# Redesigning a minibinder against a DUF2284 domain

The surface this binder covered, on a DUF2284 domain-containing protein from Eubacteriaceae, combined exposed strand backbone with loops and helices bearing aromatic and acidic side chains. The 67-residue minibinder laid a loop along the strand and set helices against the surrounding patches. All structures, and all verdicts on whether binding rose, fell or held, were computed rather than measured.

Target sequence: MEAIVDVVQGKISNYNQIDKDSIILSDEVRNLCEKNYCGSYGKNWVCPPAIENLDSIRDTFENYNNFMVLHEVYELNDSYDWEGMVNSAKDFQEKLLSVKKGFGKDFDFKIFGVGACSLCKTCTYPEDKPCRRPEDKIISLEASGIDVMSLMKDNNLQYNNGPNTVTYIGGILY

Starting binder: NMTIKEMIEIHNKYGLKAQSGSVKLKGGSKKSEVKFFLEILEFSEVMRELYEENRDYADKELAELLQ

Computed backbone of the complex, before any changes:
């Protein structure tokens, strides 16, 4: 417990341990990715169909006892600040990578993030070539079948943090 | 017919949520709204299809905002 806080503290502003067994992995949530409203389906190594199926992710969750929610709230210039949203998501992904790299090699964990991968200028997935940075990629919570709004609300955490803000949410299984 | 704002709300409800993100709309300038909508159309085939279904109304709004 203290060891994970030592890694997370100073890298992410908001971290909260929750009951791992309260997390629901849902086929409905996973299948929303196939609708492709965000534009990233089938275009990178961290979105469906490249990632493991939901049953495999469920098996992964059974190997861990604990979950920590990570989130950051970013200020936007107004409700339509596209650049602010994109830059904030990239900043959050960089913070999660920093957390991931902060653990010792013998610490057993899985980390979950936001959105599509932004590690490379162009992803190799559409070219049918191996990922260039397989150890650095981070799969999003919602691509993993987790309804993040319900997760936050069920655990008394704020999903929406006021006008002209965007909130990005990730997590750690350990 | 669906307005540009309504199409943005659909993107935020389903597209931003799919990225584990949340935003509360309070408003902004018409210029930033149009710019945001155009970015959505560049990245989302689903939203381009929705725009095409509402093109006559949406194009009128775009023309008025860009003058």

Each trial mutated the template, meaning the best design so far, and was compared with it. Mutated positions always belong to the binder.

## Trial 1: Phe43→Tyr

With Phe43→Tyr, the predicted interface was about as good as the template's. Both rings, in the binder's second helix, packed against target Trp82. The added hydroxyl found no hydrogen-bond partner on the target, and the template stayed.

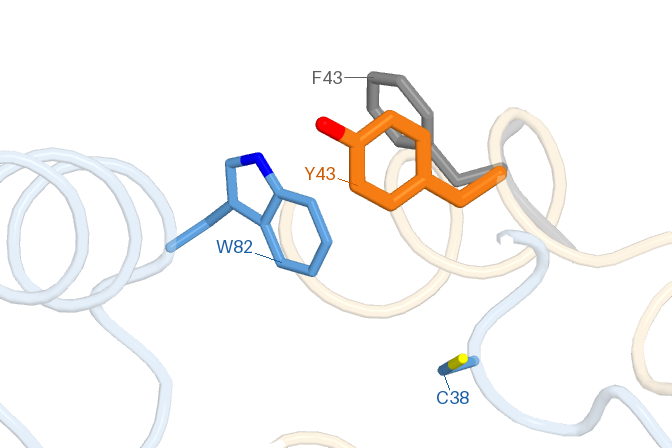
Phe43→Tyr near target Cys38 and Trp82, with the old side chain gray, the new one orange and target residues blue. The close-ups each come from a single predicted structure, whose polar contacts are dashed; only those that persist from model to model count as bonds in the text.

## Trial 2: Ser22→Gly

With Ser22→Gly, predicted binding weakened. In the binder's loop, Ser22 had packed against target Tyr159, hydrogen-bonded to its backbone and to Asn160, and paired backbone to backbone with Thr167. The variant could not be placed reliably on the target. Glycine lacks the hydroxyl and adds flexibility, either of which may have unsettled the loop.

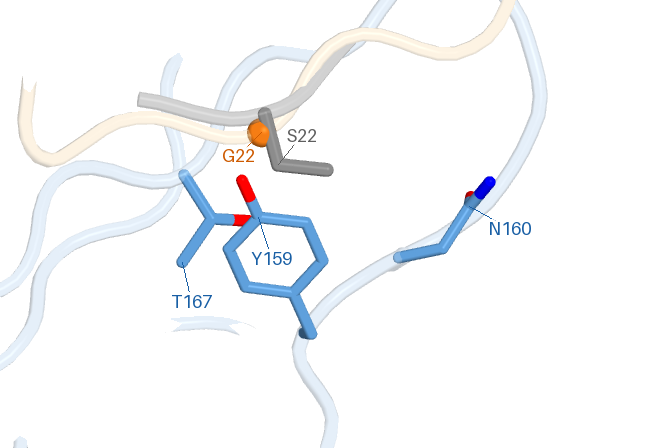
Ser22→Gly with target Tyr159, Asn160 and Thr167.

## Trial 3: Val23→Ala

The Val23→Ala variant showed essentially unchanged predicted binding. This loop position traded contact with target Met85 for Val166, while binder Lys24 picked up target Asn160. Valine's extra methyl groups seemed dispensable here, but the template was kept.

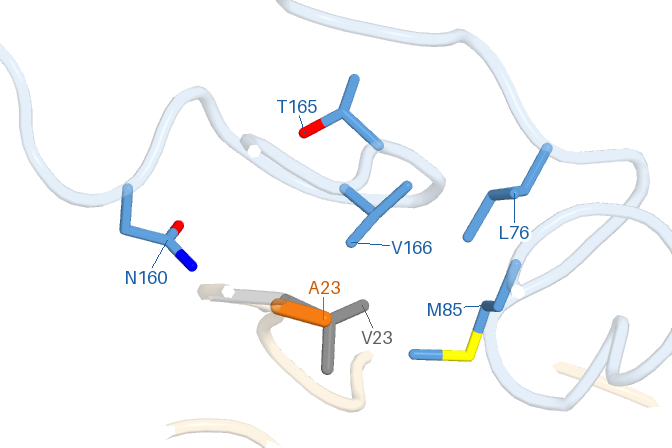
Val23→Ala near target Met85, Asn160 and Val166.

## Trial 4: Ser22→His

After Ser22→His, the binder was predicted to hold on more loosely than the template. As with glycine, no dependable binding arrangement emerged, so the new contacts were unknown. An imidazole ring probably could not reproduce serine's short-reach hydrogen bonds to target Tyr159 and Asn160.

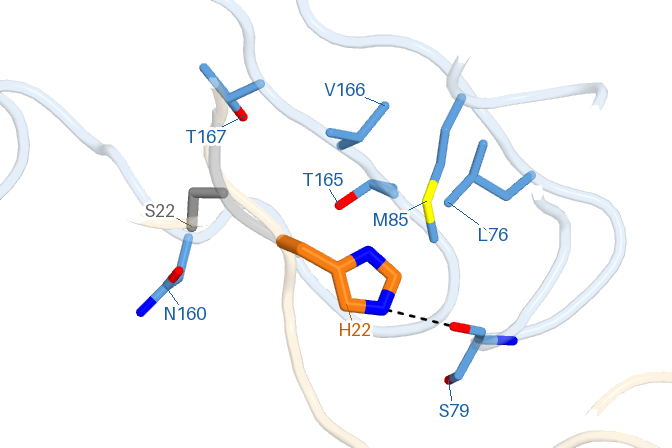
Ser22→His near target Asn160, Thr165, Val166 and Thr167.

## Trial 5: Lys35→Leu

The Lys35→Leu variant was expected to lose affinity. Lys35, in the second helix, had formed a salt bridge with target Glu83, which leucine cannot do. Binder Glu39 also lay near Glu83, so removing the positive charge may have left that repulsion unbalanced. The variant's position on the target was too uncertain to confirm this.

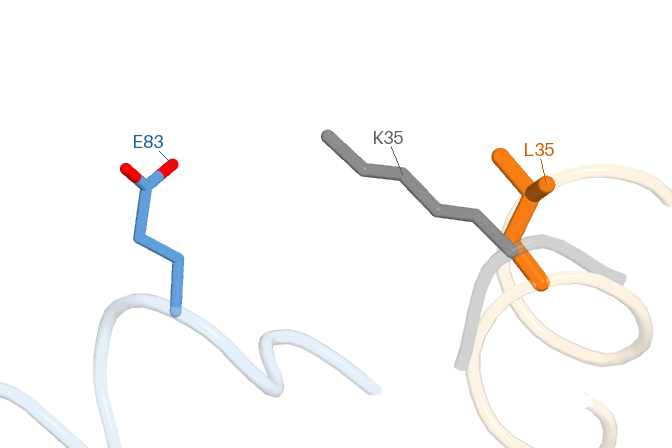
Lys35→Leu with target Glu83.

## Trial 6: His11→Tyr + Val46→Pro

His11→Tyr + Val46→Pro was predicted to benefit binding, and the pair entered the template. Position 11, in the first helix, only grazed target Tyr37 and Trp82 before and after. Pro46, in the third helix, packed against target Asn36 and Tyr37 as valine had.

Elsewhere, binder Val23 gained target Val166 and binder Gly28 hydrogen-bonded to target Ser79, while some other packing was lost. Proline can stabilize the start of a helix, but the contacts offered no clear explanation, and neither mutation was tested alone.

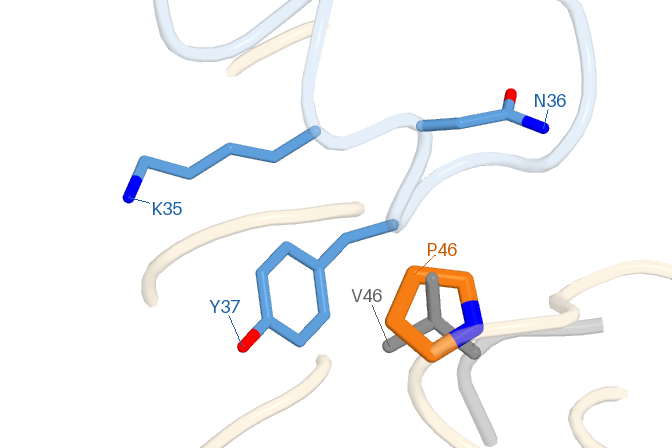
Val46→Pro near target Lys35, Asn36 and Tyr37.

## Trial 7: Val23→Ala

With Val23→Ala, the predicted interface was far better than the current template's, and the mutation was carried forward. Position 23 left target Met85, kept Val166 and gained a hydrogen bond from its backbone to Asn160. Binder Leu16 now touched Met85, and binder Lys17 formed a salt bridge with target Glu142.

The smaller side chain may have let the loop settle differently. Since the same mutation was neutral in trial 3, its value apparently depended on Tyr11, Pro46 or both.

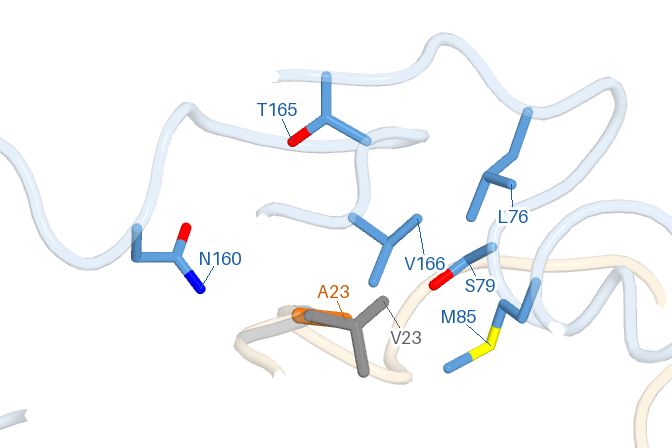
Val23→Ala near target Ser79, Met85, Asn160 and Val166.

## Trial 8: Ala23→Lys + Phe36→Leu

With Ala23→Lys + Phe36→Leu, predicted binding fell sharply. Lys23 packed against target Met85 and Val166 but lost the backbone hydrogen bond to Asn160. In the second helix, Phe36 had spanned target Tyr80, Trp82 and Met85, whereas leucine reached only the first two.

A charge among hydrophobic neighbors and a less well filled aromatic patch were both plausible costs, and could not be separated. Binder Lys17 also lost its salt bridge to target Glu142.

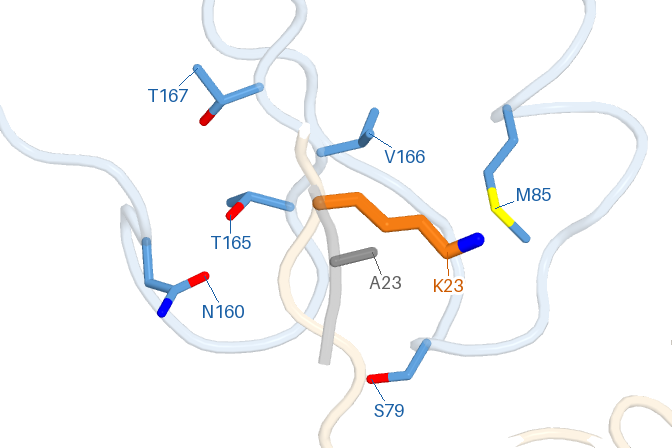
Ala23→Lys near target Met85, Asn160 and Val166.

## Trial 9: Ser22→Asn + Lys24→Tyr

The Ser22→Asn + Lys24→Tyr variant showed reduced predicted binding. Asn22 kept the hydrogen bonds to the backbones of target Tyr159 and Thr167, but only packed against Asn160, where serine had hydrogen-bonded. Further along the loop, position 24 shifted from target Asn160 and Gly162 to Gly162 and Pro163. The salt bridge to target Glu142 disappeared again. Either mutation could have been responsible.

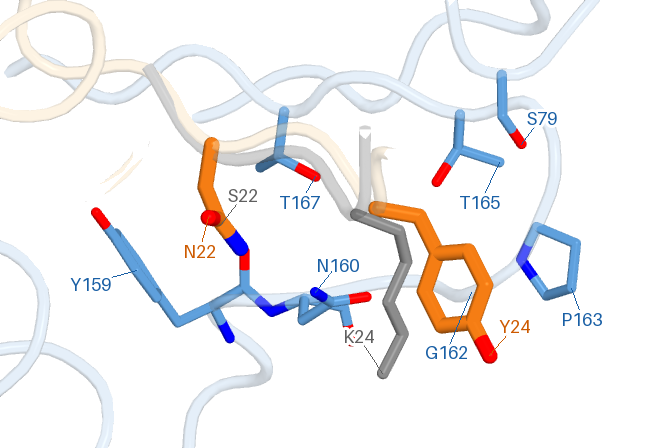
Ser22→Asn + Lys24→Tyr near target Tyr159, Asn160, Gly162, Pro163 and Thr167.

## Trial 10: Glu33→Leu

After Glu33→Leu, the binder was predicted to grip more tightly, and this became the template. Glu33, in the second helix, had both hydrogen-bonded to and packed against target Tyr80. Leucine kept only the packing, and binder Ser32 gained packing against target Asp78. A nonpolar side chain probably suited the ring better, while also removing a negative charge from an acidic neighborhood.

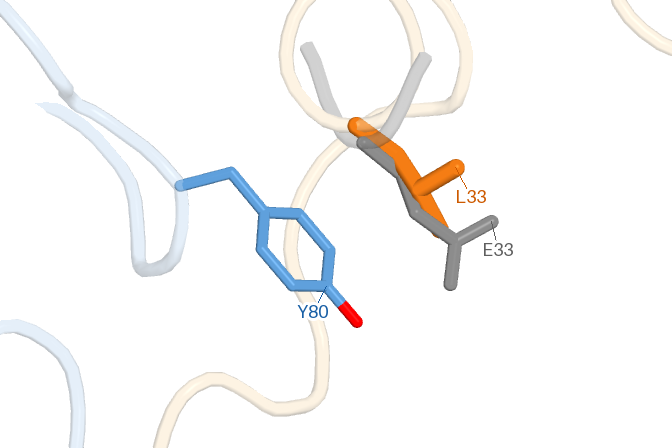
Glu33→Leu with target Tyr80.

## Trial 11: Tyr14→Leu

The Tyr14→Leu variant was expected to lose a great deal of affinity. From the first helix, Tyr14 had covered target Leu32 and Tyr37, but leucine reached only Tyr37. Binder Ile10, Leu16 and Lys17 lost contacts too, suggesting that the larger ring helped seat the whole helix.

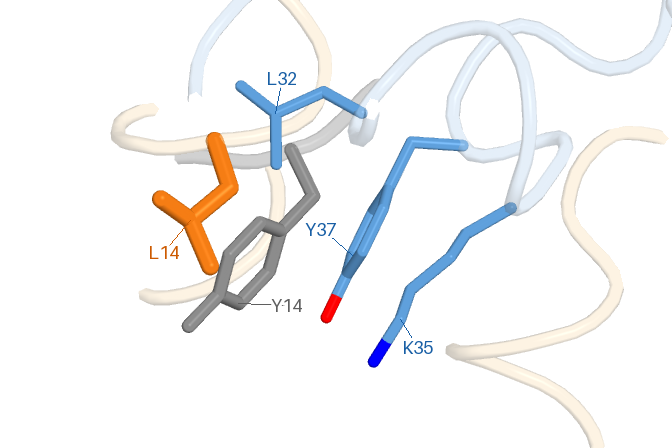
Tyr14→Leu near target Leu32, Lys35 and Tyr37.

## Trial 12: Leu33→Phe

Leu33→Phe was predicted to be detrimental to binding. Both side chains packed against target Tyr80, but with phenylalanine, binder Ile8 lost its own contact with that ring, and binder Glu39 came close to the like-charged target Glu83. The extra bulk may have nudged the helices out of place.

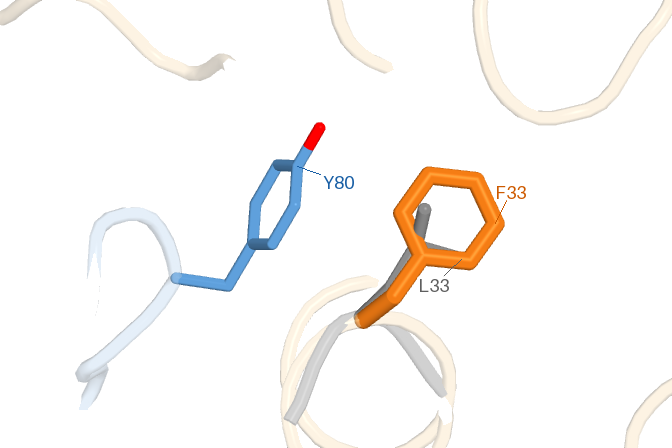
Leu33→Phe with target Tyr80.

## Trial 13: Phe36→His + Phe43→Leu

With Phe36→His + Phe43→Leu, the predicted interface was worse than the template's. His36 still touched target Tyr80, Trp82 and Met85 and added a hydrogen bond to the Tyr80 backbone, while Leu43 kept Trp82. However, binder Leu25 lost its hydrogen bond to Tyr80, and the salt bridge to target Glu142 broke. Burying polar histidine may have been costly, though Leu43 could also have contributed.

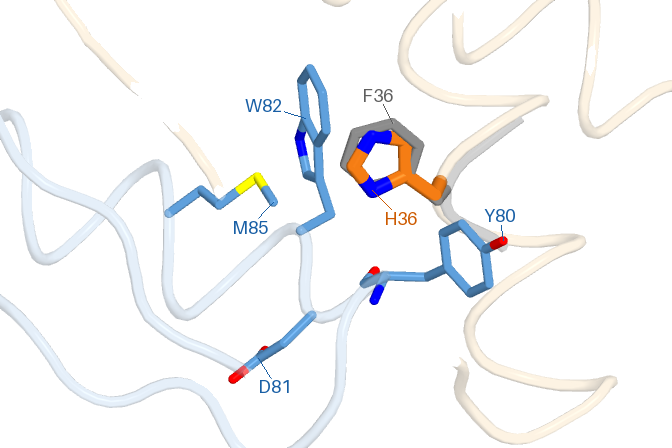
Phe36→His near target Tyr80, Trp82 and Met85.

## Trial 14: Phe43→Lys

With Phe43→Lys, predicted binding improved, and the mutation joined the template. Lysine retained the packing against target Trp82, added packing against Cys38 and hydrogen-bonded to the Cys38 backbone. Binder Leu16 also moved from target Met85 to Tyr168.

Lysine's hydrocarbon stem can lie along a ring while its amine reaches a carbonyl. That probably supplied the polar contact that tyrosine had missed in trial 1.

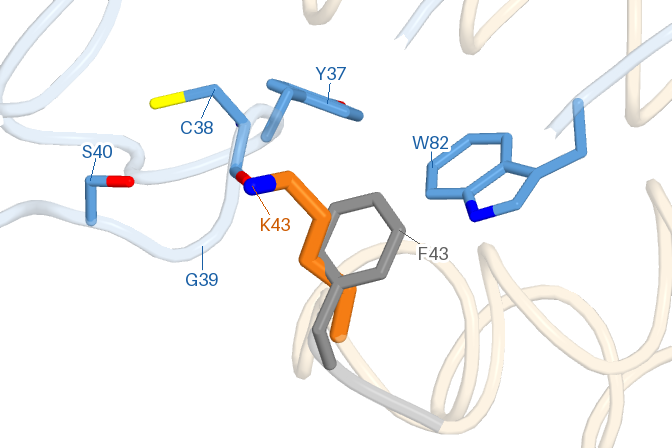
Phe43→Lys near target Tyr37, Cys38 and Trp82.

## Trial 15: Ser22→Trp + Pro46→Met

The Ser22→Trp + Pro46→Met variant showed greatly reduced predicted binding. Trp22 only brushed the target, losing the hydrogen bonds to Tyr159 and Thr167, and binder Gln19 lost its backbone pairing with target Gly115. Met46 kept target Tyr37 but not Asn36. The bulky indole plausibly pried the loop away, although methionine's share of the loss was unknown.

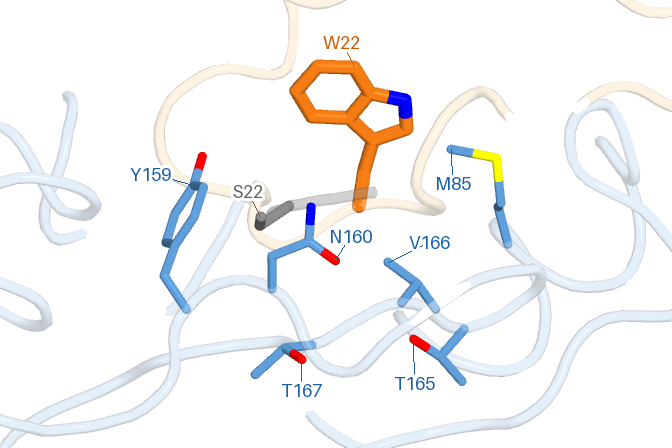
Ser22→Trp near target Tyr159, Thr165, Val166 and Thr167.

## What this target wants from a binder

The best design came from trial 14 and carried His11→Tyr + Val23→Ala + Glu33→Leu + Phe43→Lys + Val46→Pro. Its interface was modelled with confidence, and it was predicted to bind far better than the starting design.

Final binder: NMTIKEMIEIYNKYGLKAQSGSAKLKGGSKKSLVKFFLEILEKSEPMRELYEENRDYADKELAELLQ

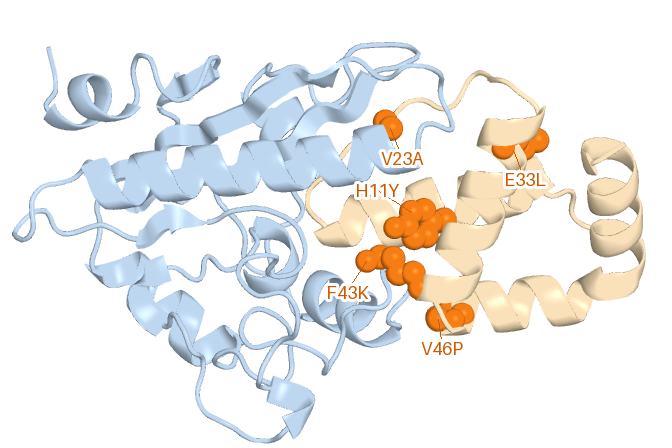
The final complex, with the target pale blue, the binder pale orange and side chains that differ from the start as orange spheres.

The predictions favored a loop held close to the target, with binder Gln19, Ser20 and Ser22 pairing with the backbones of target Gly115, Ile169 and Thr167. Every variant that replaced Ser22 fared worse. Alanine was preferred at 23 once Tyr11 and Pro46 were present.

Around the loop, they favored well-fitted hydrophobic side chains: Tyr14 over target Leu32 and Tyr37, Leu33 against Tyr80, and Phe36 across Tyr80, Trp82 and Met85, though Phe36 was only ever changed alongside another mutation. Lysine suited position 35 beside target Glu83 and position 43 between Trp82 and Cys38. Binder Lys17, never mutated, paired with target Glu142 and Asp147.

The changes to avoid, by these predictions, were glycine or a ring at 22, leucine at 14 or 35, and glutamate or phenylalanine at 33.